Client: A tryptophan on one strand stands out at this site, on a PilZ domain-containing protein from an Acidobacteriota bacterium. The binder is a nanobody, numbered sequentially along its chain.

Target: MVTPFFDDAKDSAGRILPRHIFEARIGIRLQRGRQRLTLHGWTRDFSESGLGAFVAEALVLGELVTLEVPLPNCDKQVIPAKIARVLGTECGFQFTALSAEQRTRIRAALKAHPVIPYHSKGQ

Starting design: QVQLVETGGGSVQAGDSLTLSCAASERNENIEILGWYRQVPGKEREPVAALFTRGGSTNYADSVEGRFTISRDNAKNTMYLRMSSLKPEDTAVYYCAALIERSSSYAESYWGQGTQVTVSS

Consultant: That is the target's Trp42, which meets the nanobody's framework and CDR2. Every structure and binding effect we discuss is computed, not measured. Each trial is compared with the reference, the best design so far.

Client: The first trial puts tryptophan in place of Glu32 in CDR1 and isoleucine in place of Glu101 in CDR3. Both glutamates form salt bridges with the target's Arg44. Might you tell me if this weakens binding?

Consultant: Yes, it is predicted to be weaker, and no reliable pose emerges. Removing both of Arg44's acidic partners may be the cause.

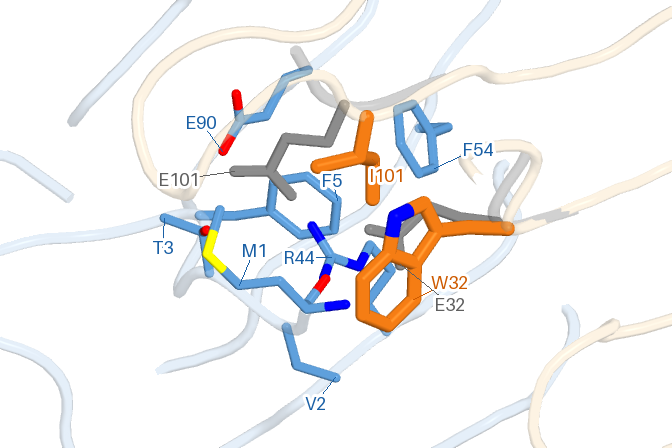
Tryptophan at 32 and isoleucine at 101, laid onto the earlier pose near target Arg44, Phe54 and Glu90, with old side chains gray, new ones orange and target residues blue. These views use one predicted model apiece and draw its polar contacts as dashes; the discussion ignores those that don't recur across predictions.

Client: Next is arginine in place of Ser57 in CDR2, which hydrogen-bonds to the target's Glu23, with phenylalanine in place of Ser104 in CDR3, which rests on its Thr3. Upgrade or downgrade?

Consultant: A predicted downgrade. The pose is uncertain, but both mutations add bulk where there may be little room.

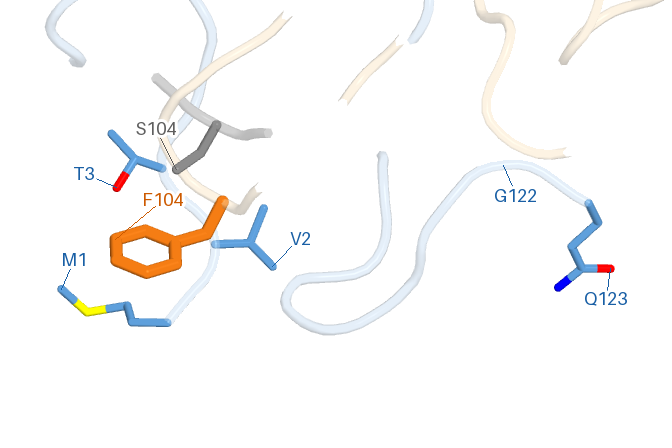
Phenylalanine at 104 near target Met1, Val2 and Thr3.

Client: Would arginine in place of Glu32, the partner of the target's Arg44, make the binder better on its own?

Consultant: Probably not; the prediction looks far worse, with no dependable pose. Reversing the charge presumably turns attraction to Arg44 into repulsion.

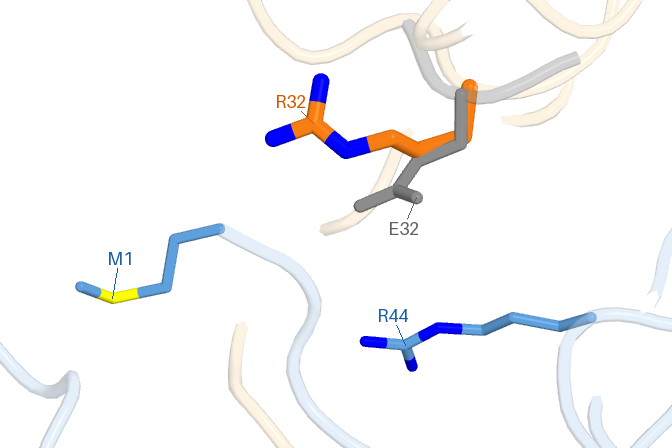
Arginine at 32 near target Met1 and Arg44.

Client: Take lysine in place of Arg54 in CDR2 and threonine in place of Ser109 in CDR3. On the target, Arg54 pairs with Glu23, lies against Val2 and Ile21, and is close to Arg44; Ser109 grazes Thr89. Does this bind less well than the reference?

Consultant: Yes, less well in the prediction, and its placement is unclear. Lysine keeps the charge, so arginine's flat, branched tip may matter, unless the threonine is responsible.

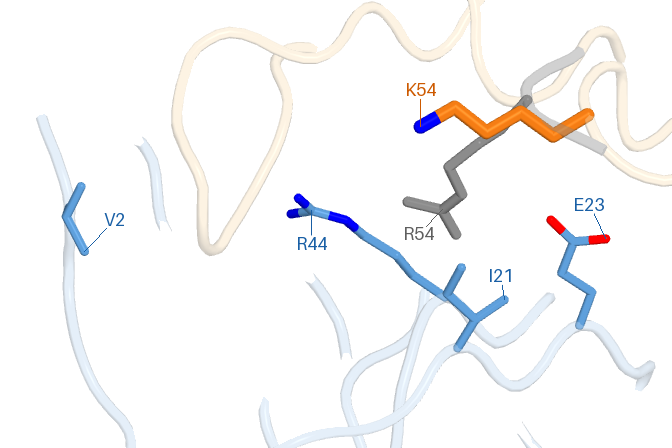
Lysine at 54 near target Val2, Ile21, Glu23 and Arg44.

Client: I wonder whether serine in place of Arg54 and alanine in place of Ser109, at those same contacts, make a weaker binder.

Consultant: Yes, much weaker by prediction, without a trustworthy pose. Serine has neither the charge nor the reach for the Glu23 salt bridge, though alanine may share the blame.

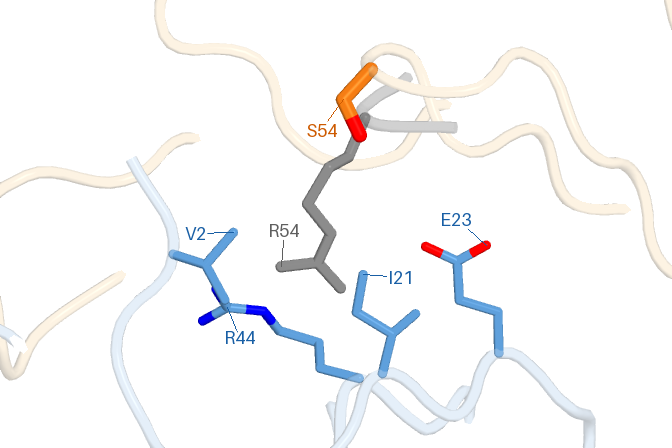
Serine at 54, laid onto the earlier pose near target Ile21, Glu23 and Arg44.

Client: Is glutamine in place of Arg54, with tyrosine in place of Ala107, an upgrade or a downgrade? That CDR3 alanine sits against the target's Glu90.

Consultant: A computed downgrade, again with an unsettled pose. Glutamine cannot form the salt bridge, and tyrosine could crowd Glu90; either might explain it.

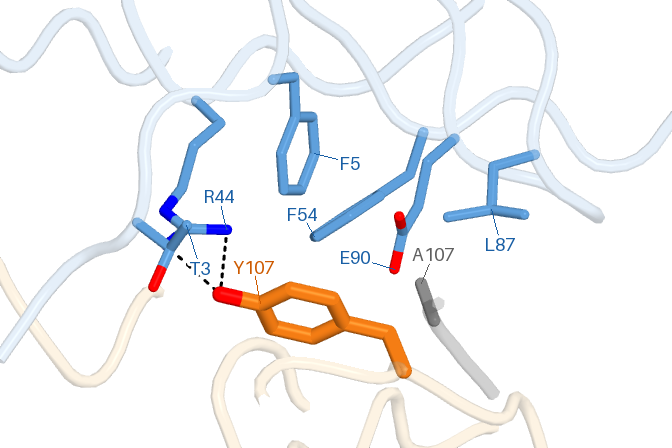
Tyrosine at 107 near target Phe54, Leu87 and Glu90.

Client: Would threonine in place of Phe52 help? This CDR2 ring lies against the target's Glu23 and Trp42.

Consultant: Probably not; it is predicted to be far worse, and no convincing pose remains. As a lone mutation, it suggests that covering Trp42 takes a broad hydrophobic surface that threonine lacks.

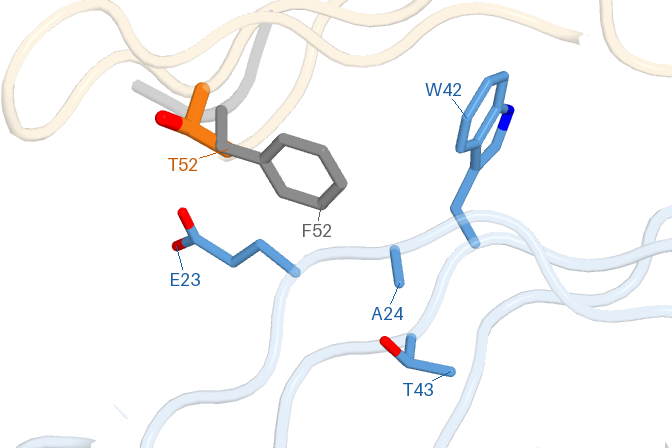
Threonine at 52, laid onto the earlier pose near target Glu23 and Trp42.

Client: Now alanine in place of Ser57 and tyrosine in place of Ser104, the serines touching the target's Glu23 and Thr3. Does this bind less well?

Consultant: Yes, the expected binding is weaker and the pose doubtful. Alanine cannot supply the side-chain hydrogen bond, and a ring at 104 may again be too large.

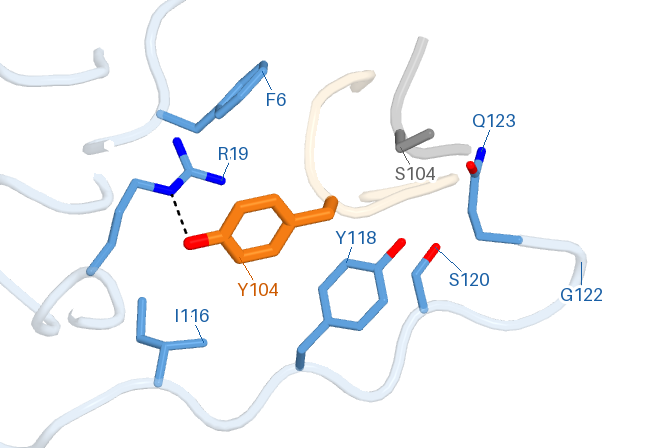
Tyrosine at 104 near target Phe6, Arg19, Ile116 and Tyr118.

Client: Consider threonine in place of Gly55 in CDR2 and arginine in place of Tyr106 in CDR3. The old residues only brush the target's Glu23 and Leu87, respectively. Might this be a weaker binder?

Consultant: Not weaker; predicted to be far stronger, in fact, and it becomes the reference. Thr55 nestles against Ile21 and Glu23 and hydrogen-bonds to Glu23. Arg106 finds no lasting contact, and the binder's Pro47 stops packing against the target's Arg25. Threonine's methyl and hydroxyl plausibly suit this partly greasy, partly acidic patch, but the pair leaves the credit open.

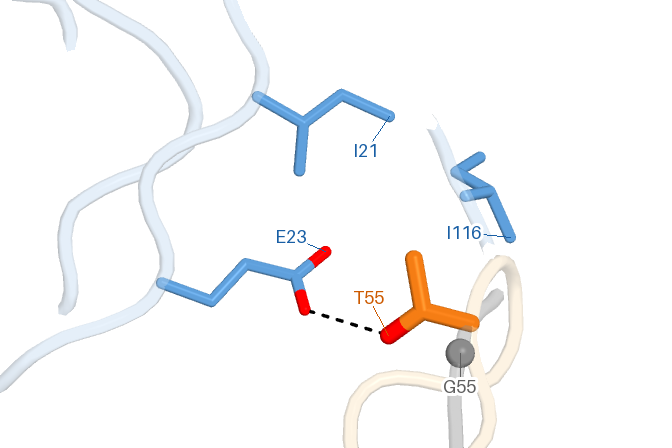
Threonine at 55 near target Ile21, Glu23 and Ile116.

Client: What about valine in place of Ile33, a CDR1 residue on the target's Phe54, and glutamine in place of Glu101, which pairs with Arg44? Upgrade or downgrade?

Consultant: A large predicted downgrade. Val33 touches Trp42 and Phe54, Gln101 hydrogen-bonds to Glu90, and the binder's Pro47 and Asn59 gain contacts with Arg25. However, both Glu32 and position 101 lose their salt bridges to Arg44, and Thr55 slips off Ile21. Leaving Arg44 without either partner may outweigh the gains.

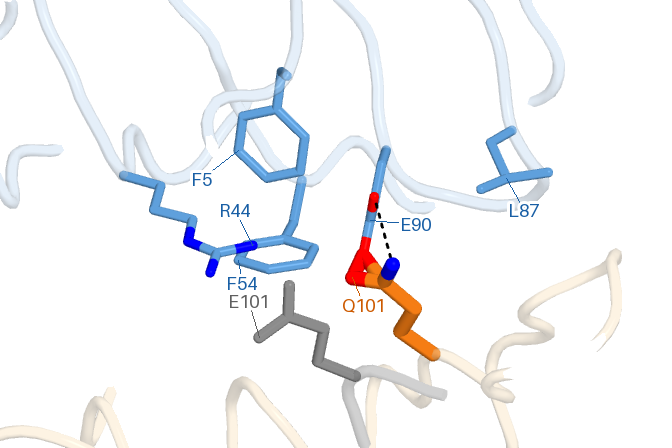
Glutamine at 101 near target Arg44, Phe54 and Glu90.

Client: Would phenylalanine in place of Leu99, a CDR3 residue against the target's Phe54, make the binder better?

Consultant: Probably, yes; predicted binding improves, making this the reference. Phe99 keeps Phe54 and also reaches Ala56 and Thr89, while the binder's Ala107 gains a backbone hydrogen bond with Thr89. The ring seems to fill this largely nonpolar patch more fully.

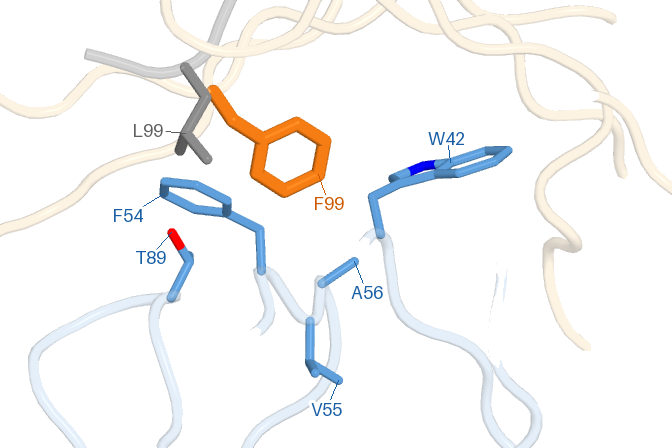
Phenylalanine at 99 near target Phe54, Ala56 and Thr89.

Client: Then threonine in place of Ser57, bonded to the target's Glu23, and tyrosine in place of Phe99, against its Phe54, Ala56 and Thr89. Does that bind less well?

Consultant: Yes, less well as modelled. Thr57 keeps the hydrogen bond, but Tyr99 loses Ala56, and Ala107's backbone bond to Thr89 disappears. The added hydroxyl may fit poorly, although threonine could contribute.

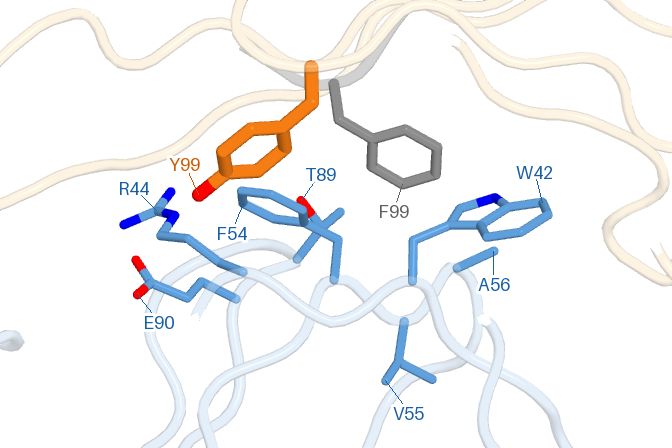
Tyrosine at 99 near target Phe54, Ala56 and Thr89.

Client: I wonder whether tyrosine in place of Glu101 and glycine in place of Ser104 weaken binding. Glu101 pairs with the target's Arg44 but lies near its like-charged Glu90; Ser104 now touches its Met1.

Consultant: Not weaker; the prediction is stronger, and this becomes the reference. Tyr101 lies against Arg44, Phe54 and Glu90, while Gly104 has no persistent contact. The binder's Arg106 now meets Leu87 and Gly88, and Ala107 adds a backbone bond with Leu87. The ring may replace the salt bridge with packing while easing repulsion, with Glu32 still serving Arg44. Glycine may also let the loop settle.

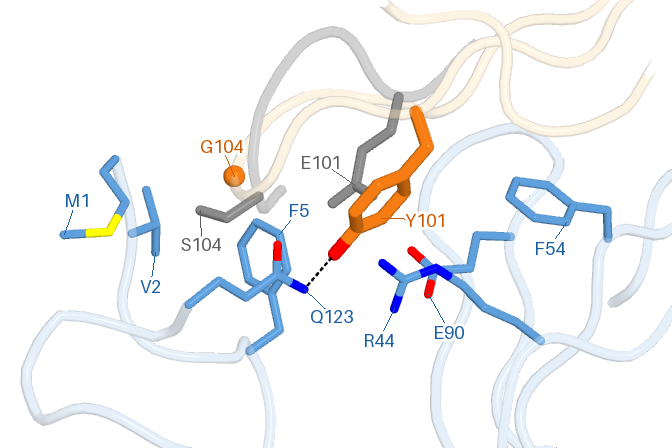
Tyrosine at 101 and glycine at 104 near target Met1, Arg44, Phe54 and Glu90.

Client: Is glycine in place of Ser103, a CDR3 residue just skimming the target's Gln123, an upgrade or a downgrade?

Consultant: Neither; a predicted sideways move, so the reference stays. Glycine makes no stable contact, and the serine probably contributes little.

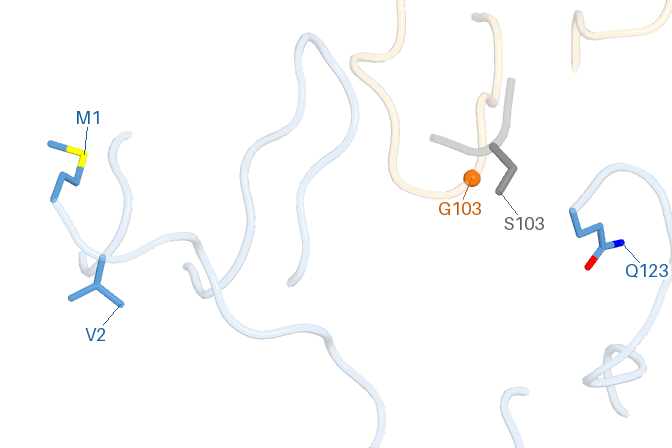
Glycine at 103 near target Met1, Val2 and Gln123.

Client: Would tyrosine in place of Ser109, which hardly reaches the target's Thr89, be an improvement?

Consultant: Probably not; the prediction looks worse. Tyr109 rests on Ala56 and Thr89 and hydrogen-bonds to Ala56's backbone. But Phe99 loses Ala56, Ala107 loses its bond to Leu87, and Glu32 loses Arg44. The new ring apparently competes with Phe99 and disturbs existing contacts.

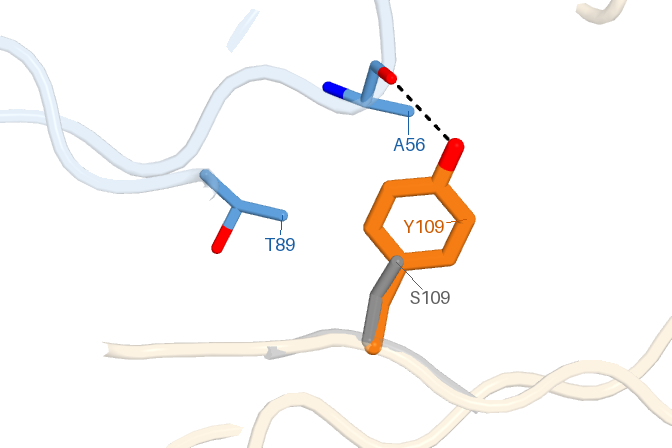
Tyrosine at 109 near target Ala56 and Thr89.

Client: Which design is best overall?

Consultant: The one carrying Thr55, Phe99, Tyr101, Gly104 and Arg106. It is predicted to bind far better than the start, with a confidently modelled interface.

Final design: QVQLVETGGGSVQAGDSLTLSCAASERNENIEILGWYRQVPGKEREPVAALFTRTGSTNYADSVEGRFTISRDNAKNTMYLRMSSLKPEDTAVYYCAAFIYRSGSRAESYWGQGTQVTVSS

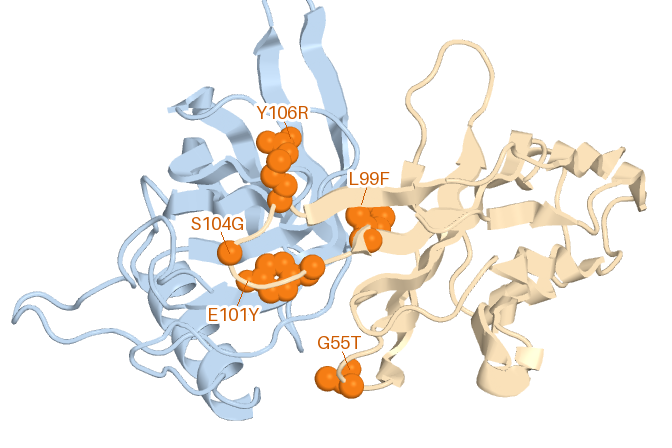
The whole final complex, with the target pale blue, the binder pale orange and side chains that differ from the start as orange spheres.

Client: So what does this target want from a binder?

Consultant: The predictions favor hydrophobic cover for the target's Trp42, from the binder's Phe52, Ile33, Pro47 and Ala50, plus a hydrogen bond from Tyr37. For its Glu23, they favor small hydroxyl side chains, Thr55 and Ser57. Its Phe54 suits aromatic rings, phenylalanine at 99 and tyrosine at 101, while its Arg44 favors an acidic partner at 32. Alanine at 107 lies close enough for backbone bonds to the target's Leu87 and Thr89.

They disfavor a positive charge at 32, a small residue at 52 and a bulky ring at 109. Evidence against large residues at 104 and 107, tyrosine at 99 or replacing Arg54 comes only from paired mutations, and Arg54's salt bridge is absent from the final model. Above all, they favor new contacts that leave the existing ones in place.